Interviewer: How does a nanobody grip a mostly helical surface where exposed leucine, methionine and phenylalanine sit among charged side chains? That is the problem posed by this site on the co-chaperone HscB homolog from Azotobacter vinelandii.

The target sequence is: MGNASHFALFDLEPDFRLDQDRLAVRYRELVRRVHPDRFAGAPEREQRLALEEAARLNEAYQTLKSPSQRARYLLSLQGEELSQETTVQDPAFLMQQMELREELQELQDSADLAGVARFKRRLVQDQEQLNEGFAACWADPRRRDEAERLARRMQFLDKLFAEVRQLEERLDD

The starting nanobody is: QVQLVESGGGMVQPGGSLRLSCAASGFTFSNYDMSWVRRAPGKGPEWVSTINRDGSTTSYADSVKGRFTISRDNAKNTLYLQMNSLKPEDTALYYCAREESDDDPDDDAHWGQGTQVTVSS

This is the structural model for those sequences.
């Protein structure tokens, strides 16, 4: 079990598309078996092993639960060869980053809570489009450079979404 | 903390030349691809040129091919843009941008405050 893939821990095939309900159910079953309460009276070694397994399960679950983290994890399973041959320059993504960051800064400077809500809804739509795009590219090994570009966008949008939520909370207080 | 400071902008007549510089600090410059981006008045950002981390591969927007040359000096942590045969439509605020890292998902693109280039007759 030590170096099994995150997918294998949950009896899943490595793929971007997965059954989220099955993942959640399987995670809850596995984490119950190693919950610290079940080992409170056990020897120190057994308690330590249970904590280590619980942490491994949680890391794997958090990775697979998130589309952006799942996408990056799938790409990492391909190995080092991709990083050597695919210096992927993406001018459109650089422009997108600048435009989105400037818009967020304008919303922050103007304290425009309604604008933040609209921006957040747009980001959700963009995330959904990227998820579908990655799933389609991942199915075709010849499109791996494109899949890598989409995964970078997915990760950027996740970070930006978290920042927008923090701004929304600050403005709503 | 990543810092990118552009310089070398100014006013020039059509047909003239300028050389932009970008001083980089707060990161290992030689590990990153670098780009120039410009913003004309009233317009969104436009990609101009990119150079990979060791300087071996360069690319350019069609609008500047043959007129602009990107280069870098990794020993001096400096990015350059040589701009020749300047046209009024090259008037813009020019930004130095560091591309995101392939190895660090938290390492997004960064850009400086820009240096103004004005081409007018």
């Amino acid at each position: 079990m030590g170096n099994a893939s995150h997918f294998a821990l949950f009896d899943l095939e490595p793929d971007f598309r997965l059954d989220q309900d099955r993942l959640a159910v399987r995670y809850r079953e596995l984490v119950r078996r190693v919950h610290p309460d079940r080992f409170a009276g056990a020897p120190e070694r057994e308690q330590r092993l249970a904590l280590e397994e619980a942490a491994r399960l949680n890391e794997a679950y958090q990775t697979l639960k998130s589309p952006s983290q799942r996408a990056r994890y799938l790409l990492s399973l391909q190995g080092e060869e991709l990083s050597q041959e695919t210096t992927v320059q993406d001018p459109a993504f650089l422009m997108q980053q600048m435009e989105l960051r400037e818009e967020l800064q304008e919303l922050q400077d103007s304290a425009d809570l309604a604008g933040v809500a609209r921006f957040k809804r747009r980001l959700v739509q963009d995330q959904e489009q990227l998820n579908e795009g990655f799933a389609a590219c991942w199915a075709d090994p010849r499109r791996r450079d494109e899949a890598e570009r989409l995964a970078r966008r997915m990760q950027f949008l996740d970070k930006l979404f978290a920042e927008v939520r923090q701004l929304e909370e600050r403005l709503d207080d | 903390q990543v810092q990118l400071v552009e310089s070398g902008g100014g006013m020039v007549q059509p047909g003239g030349s300028l050389r932009l510089s970008c001083a980089a600090s707060g990161f290992t410059f030689s590990n990153y691809d670098m780009s120039w981006v410009r913003r004309a008045p009233g317009k969104g950002p436009e990609w101009v040129s990119t150079i990979n981390r060791d300087g071996s591969t360069t690319s350019y927007a069609d609008s500047v091919k043959g007129r602009f040359t990107i280069s870098r000096d990794n020993a001096k942590n400096t990015l350059y843009l040589q701009m020749n045969s300047l046209k009024p439509e090259d008037t813009a605020l020019y930004y130095c941008a560091r591309e995101e890292s392939d190895d660090d998902p938290d390492d997004d693109a960064h850009w400086g405050q820009g240096t103004q280039v004005t081409v007018s007759s």

Designer: It has to cover greasy surface while giving nearby charges either partners or water. At the start, its framework residues Val37, Pro45, Trp47 and Trp111 lie along the target helix bearing Leu94, Met95 and Met98, while aspartates in its CDR3 loop pair with target Arg101, Arg152 and Lys159. All structures and binding changes here come from a model's predictions, not from measurement.

Interviewer: What does Thr57→Lys do in the binder's CDR2, where the threonine only grazes target Gln89?

Designer: Computed binding stays level. The lysine finds no lasting partner, which may explain why. The starting design remains the reference, the best so far, on which each candidate is built and against which it is judged.

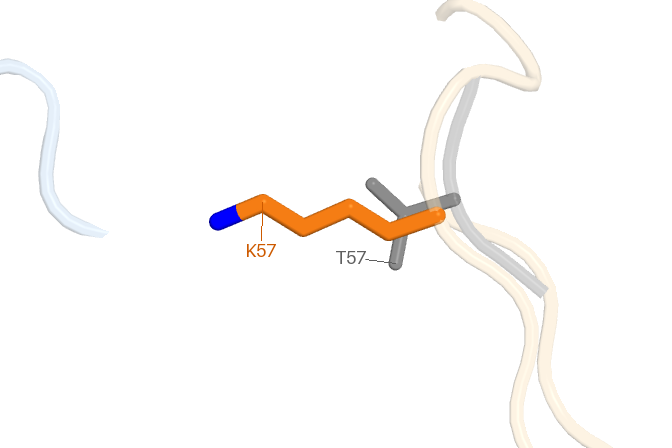
Thr57→Lys, with the old side chain gray and the new one orange; target residues, blue in close-ups, are too distant to appear here. The close-ups each come from a single predicted structure, whose polar contacts are dashed; the discussion ignores those that don't recur across predictions.

Interviewer: And Asn31→Asp/Glu100→Ala/Asp103→Lys? Asn31 in CDR1 has no regular partner, while in CDR3 Glu100 rests on target Phe93 and Asp103 brushes target Arg72.

Designer: This candidate is about equal by the score and is set aside. Asp31 and Lys103 stay unengaged. The backbone of Ala100 hydrogen-bonds to target Arg152, but binder Asp102 loses its salt bridge to that arginine, so gains and losses may cancel.

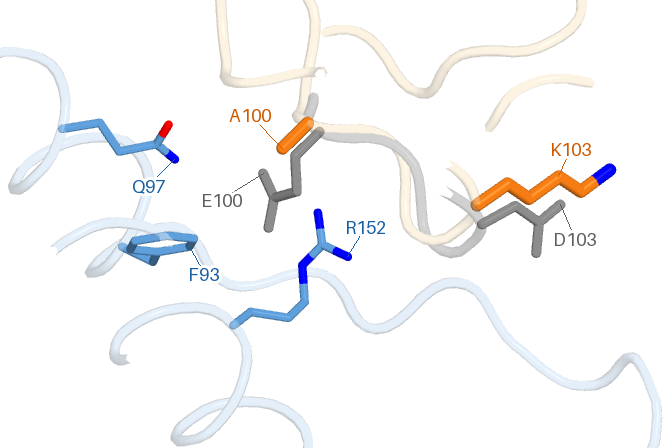
Glu100→Ala/Asp103→Lys with target Phe93, Gln97 and Arg152.

Interviewer: What about Asp102→Ser/Asp103→Trp/Ala109→Ile, all in CDR3? Asp102 pairs with target Arg152, Asp103 skims Arg72, and the backbone of Ala109 bonds to target Gln97.

Designer: Together they are predicted to stabilize the complex, and this becomes the reference. Ser102 gives up the salt bridge. Trp103 lies against target Arg72, Leu75, Glu148, Ala151 and Arg152, with backbone hydrogen bonds to Arg72 and Gln155. Ile109 fits against target Leu94, Gln97 and Met98. Burying more nonpolar surface probably helps, though no single change can claim the gain.

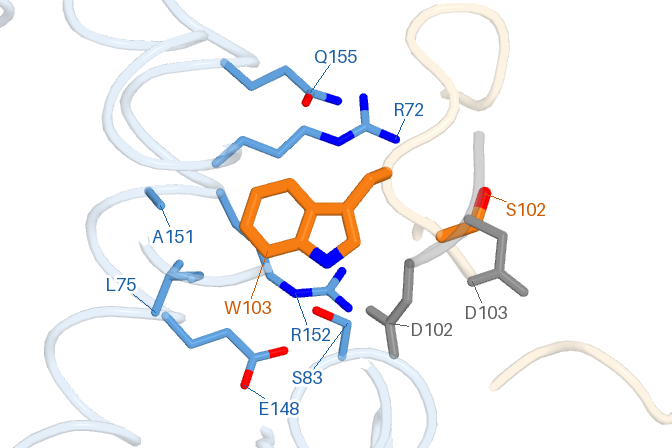
Asp102→Ser/Asp103→Trp near target Arg72, Leu75, Ala151 and Arg152, with the old binder laid onto the new pose.

Interviewer: How does Thr57→Lys/Glu99→Ile/Ser101→Asp/Asp107→Glu fare? Thr57 grazes target Gln89. In CDR3, Glu99 leans on target Leu94, Ser101 is unengaged, and the backbone of Asp107 bonds to target Lys159.

Designer: Computed binding goes up, and all four changes enter the reference. Lys57 now forms a salt bridge with target Glu85, Ile99 meets target Thr87, Asp101 just reaches Arg152, and Glu107 keeps the backbone bond. Removing a charge from beside a leucine is a plausible benefit, but that change is not isolated.

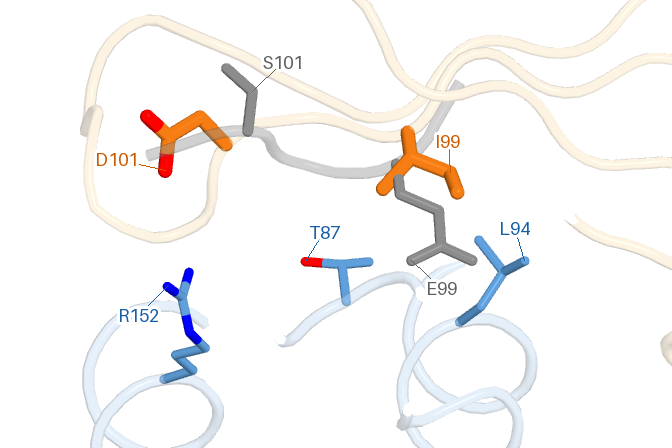
Glu99→Ile/Ser101→Asp with target Thr87, Leu94 and Arg152.

Interviewer: Take Ser56→Thr/Lys57→Ser/Trp103→Ser/Glu107→Asp. Ser56 in CDR2 has no partner, Lys57 pairs with target Glu85, and Glu107 bonds to Lys159. Trp103 now sits among target Arg72, Leu82, Ala151, Arg152 and Gln155.

Designer: Predicted binding hardly moves, so the reference stands. Thr56 and Ser57 make no lasting contact, while Ser103 and Asp107 preserve the backbone bonds to Arg72 and Lys159. The contacts don't explain why losing the tryptophan's packing costs so little here.

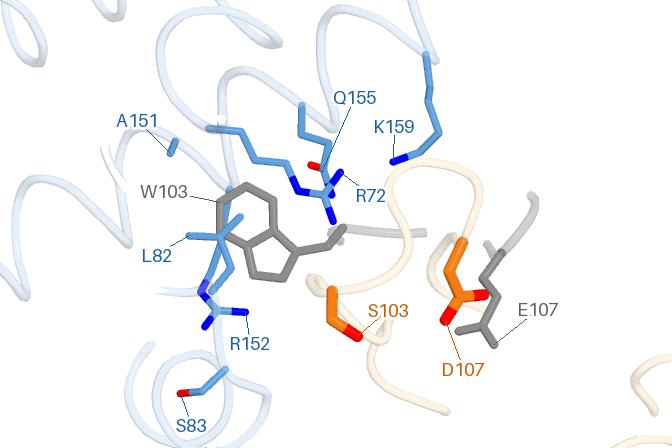
Trp103→Ser/Glu107→Asp with target Arg72, Leu82, Arg152 and Lys159.

Interviewer: What happens with Arg53→His in CDR2? The arginine lightly touches target Gln84.

Designer: It is a tie by the score, and Arg53 stays. The histidine holds on to nothing. Binder Lys57 loses its salt bridge, while binder Asp33 and Ser59 gain hydrogen bonds to target Thr87 and Gln89, perhaps an even trade.

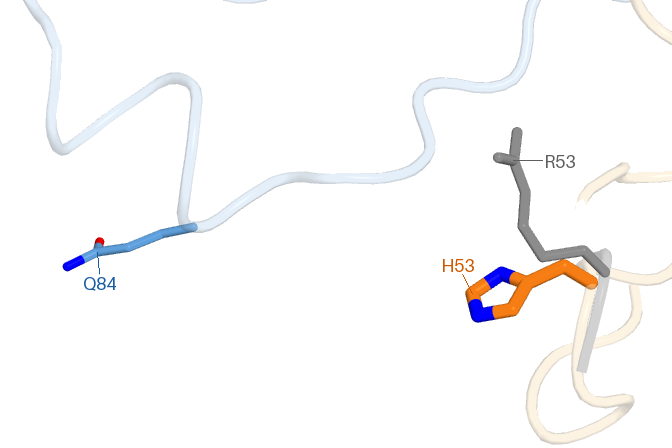
Arg53→His beside target Gln84.

Interviewer: And Lys57→Thr alone, replacing the partner of target Glu85?

Designer: Computed binding is essentially unchanged, and the reference keeps its lysine. Threonine makes no persistent contact, though binder Arg53 moves against Glu85. The salt bridge seems dispensable, possibly because pairing charges barely repays the cost of taking them from water.

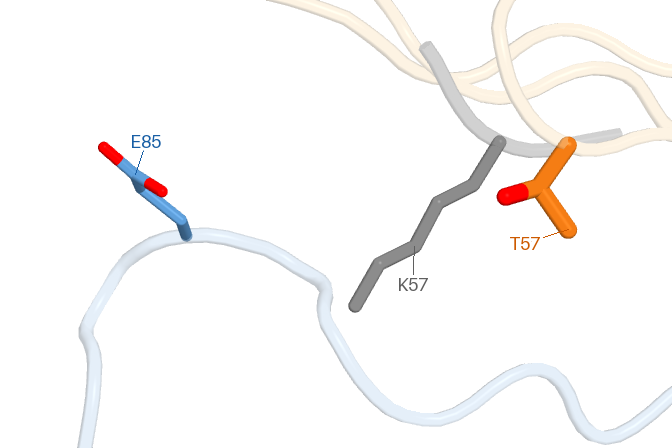
Lys57→Thr beside target Glu85.

Interviewer: What of Trp103→Ser alone? The ring lies against target Arg72, Leu82, Ala151, Arg152 and Gln155.

Designer: It is predicted to diminish binding slightly, so Trp103 stays. Serine retains the backbone bond to Arg72 but cannot cover the same surface. Given the earlier tie that includes this change, the ring's contribution looks modest.

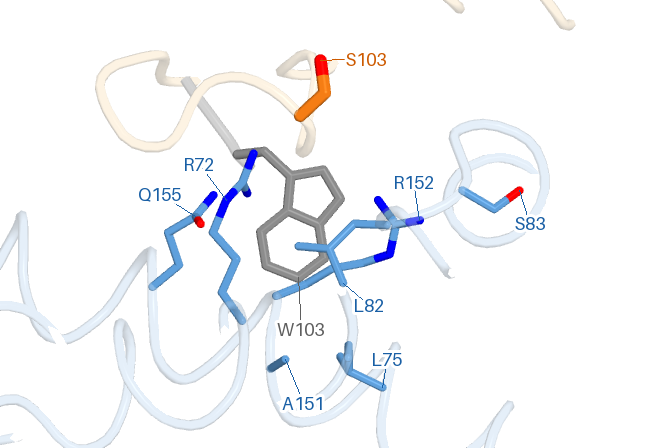
Trp103→Ser with target Arg72, Leu82, Ala151, Arg152 and Gln155.

Interviewer: Consider Thr50→Met/Lys57→Asn/Ile99→Lys/Trp103→Glu. Thr50 in CDR2 touches target Val88, Lys57 pairs with Glu85, Ile99 meets Thr87, and Trp103 covers the patch around Ala151.

Designer: That candidate is inferior by the score and is dropped. Met50 reaches target Val88 and Pro91, Asn57 makes only glancing contacts, and Lys99 bonds to the backbone of Thr87. Glu103 retains just Leu82 from the tryptophan's patch. Putting charges in place of hydrophobic side chains at 99 and 103 may be the cost, though the effects can't be separated.

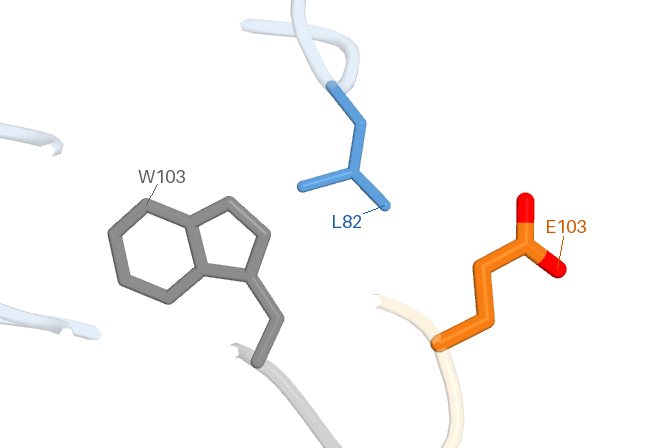
Trp103→Glu beside target Leu82, with the old binder laid onto the new pose.

Interviewer: How about Asn52→Met/Ser102→Thr/Trp103→Asn/Glu107→Trp? Asn52 in CDR2 hydrogen-bonds to target Glu85, and Ser102 to Arg152. Trp103 occupies its patch, and Glu107 has its backbone bond to Lys159.

Designer: Computed binding goes down, and the reference holds. Met52 rests on Glu85 and Thr102 bonds to target Arg72 and Gln84, but Asn103 and Trp107 have no stable contact. Binder Pro105 also loses its backbone bond to Lys159. This stretch of CDR3 probably sits less snugly.

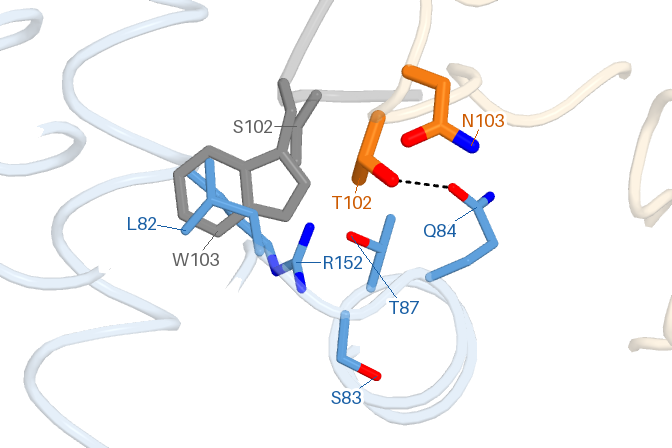
Ser102→Thr/Trp103→Asn near target Leu82, Gln84 and Arg152, with the old binder laid onto the new pose.

Interviewer: What does Glu100→Pro do? In the reference, this glutamate only skirts target Gln97, Phe156 and Lys159.

Designer: It is predicted to boost binding slightly and joins the reference. Proline itself merely brushes Gln97, but neighbouring Ile99 gains contact with target Leu94. Because proline restricts the backbone, it may hold the loop in a shape that seats the isoleucine.

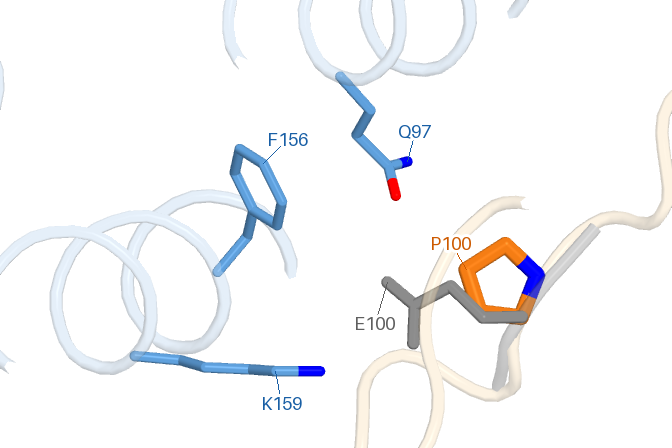
Glu100→Pro with target Gln97, Phe156 and Lys159.

Interviewer: And Ser59→Trp/Pro100→Gln/Asp108→Gln? Ser59 in CDR2 grazes target Val88, Pro100 brushes Gln97, and Asp108 in CDR3 forms a salt bridge with target Arg101.

Designer: The combination is predicted to destabilize the complex and is not kept. Trp59 settles on Val88, Gln100 makes faint contacts, and Gln108 offers Arg101 a hydrogen bond without an opposite charge. Ile99 also leaves Leu94. The lost charge pair or a looser loop could be responsible.

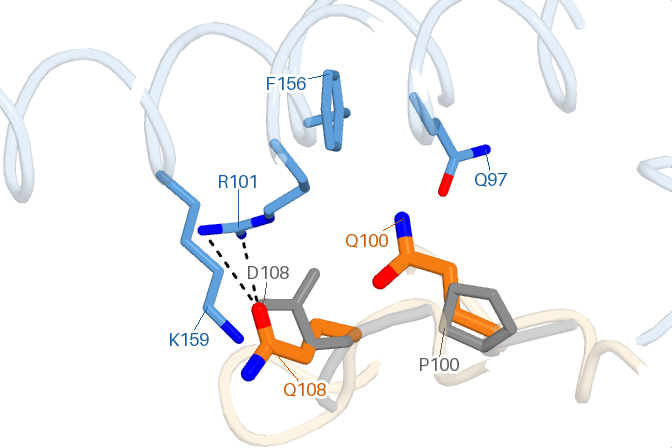
Pro100→Gln/Asp108→Gln with target Gln97, Arg101, Phe156 and Lys159.

Interviewer: What follows from Ile99→Trp, where the isoleucine touches target Thr87 and Leu94?

Designer: Computed binding goes down, so Ile99 stays. Tryptophan reaches target Asp90, Pro91 and Leu94, but binder Thr50 shifts from Val88 to Gln89, and Asp108 no longer lies against Arg101. The bulky ring may gain its contacts by disturbing the fit elsewhere.

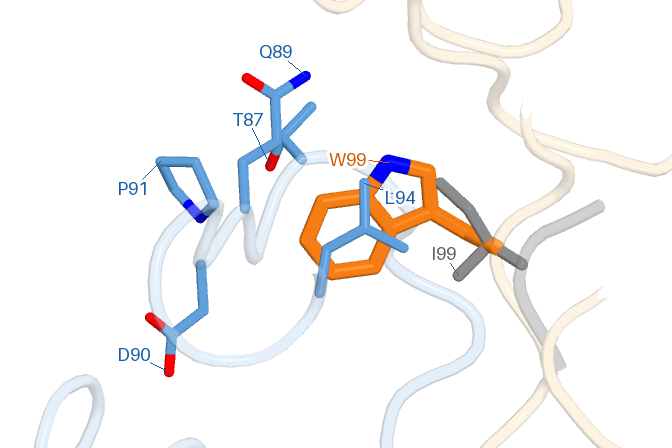
Ile99→Trp with target Thr87, Asp90, Pro91 and Leu94.

Interviewer: And Thr50→Phe, where the threonine rests on target Val88?

Designer: The score barely distinguishes them, and Thr50 remains. Phenylalanine meets the same valine, so there seems to be room for a ring but little more for it to cover.

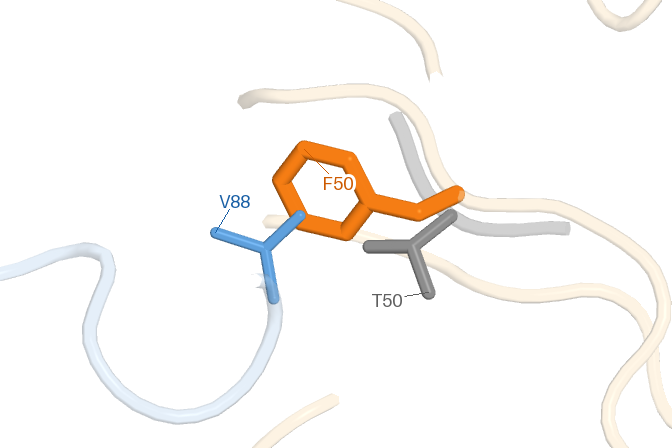
Thr50→Phe beside target Val88.

Interviewer: What about Ile109→Tyr? The isoleucine sits against target Leu94, Gln97 and Met98.

Designer: This candidate is far inferior by the score, and Ile109 stays. Tyrosine still touches Leu94 and Gln97, even hydrogen-bonding to the latter, but loses Met98. Elsewhere, Ile99 parts from Leu94, Ser102 loses its packing against Arg152, and Trp103 loses its backbone bond to Arg72. The long ring probably fits poorly and displaces much of CDR3.

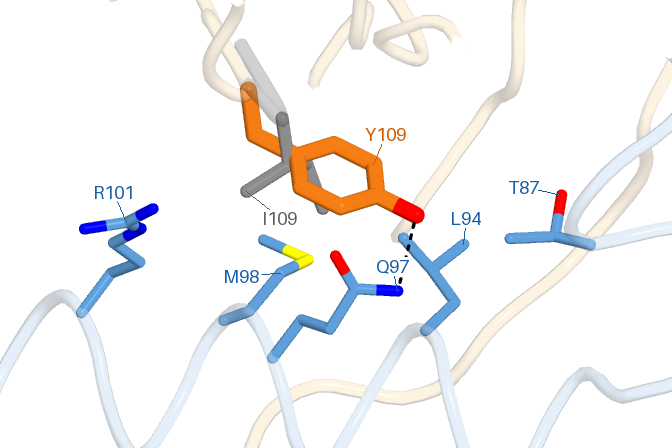
Ile109→Tyr with target Leu94, Gln97, Met98 and Arg101.

Interviewer: Which design comes out best overall?

Designer: The reference carrying Thr57→Lys/Glu99→Ile/Glu100→Pro/Ser101→Asp/Asp102→Ser/Asp103→Trp/Asp107→Glu/Ala109→Ile. It is far superior to the start by the score, and its interface is predicted with confidence.

Its sequence is: QVQLVESGGGMVQPGGSLRLSCAASGFTFSNYDMSWVRRAPGKGPEWVSTINRDGSKTSYADSVKGRFTISRDNAKNTLYLQMNSLKPEDTALYYCARIPDSWDPDEDIHWGQGTQVTVSS

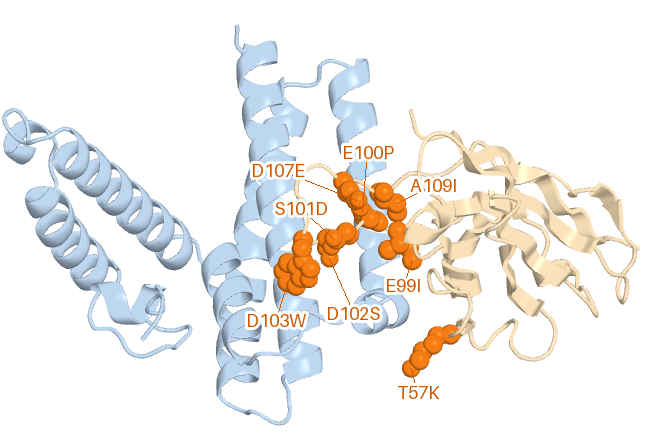
The whole final complex, with the target pale blue, the binder pale orange and side chains that differ from the start as orange spheres.

Interviewer: So what does this target want from a binder?

Designer: The predictions favor closely fitted hydrophobic cover for the target helix from Pro91 to Met98. Binder Val37, Pro45, Trp47 and Trp111 supply part of it, though no candidate varies them. Isoleucine suits binder positions 99 and 109, tryptophan at 103 adds modestly on the patch around target Ala151 and Arg152, and proline at 100 helps slightly. Alongside, binder Arg39 and Asp108 pair with target Glu102 and Arg101, and the CDR3 backbone bonds to target Arg72 and Lys159, although the separate worth of these links is untested.

Single changes at binder positions 50, 53 and 57 make little computed difference. The predictions argue against tryptophan at 99, more tentatively against charges at 99 and 103, and most strongly against tyrosine at 109.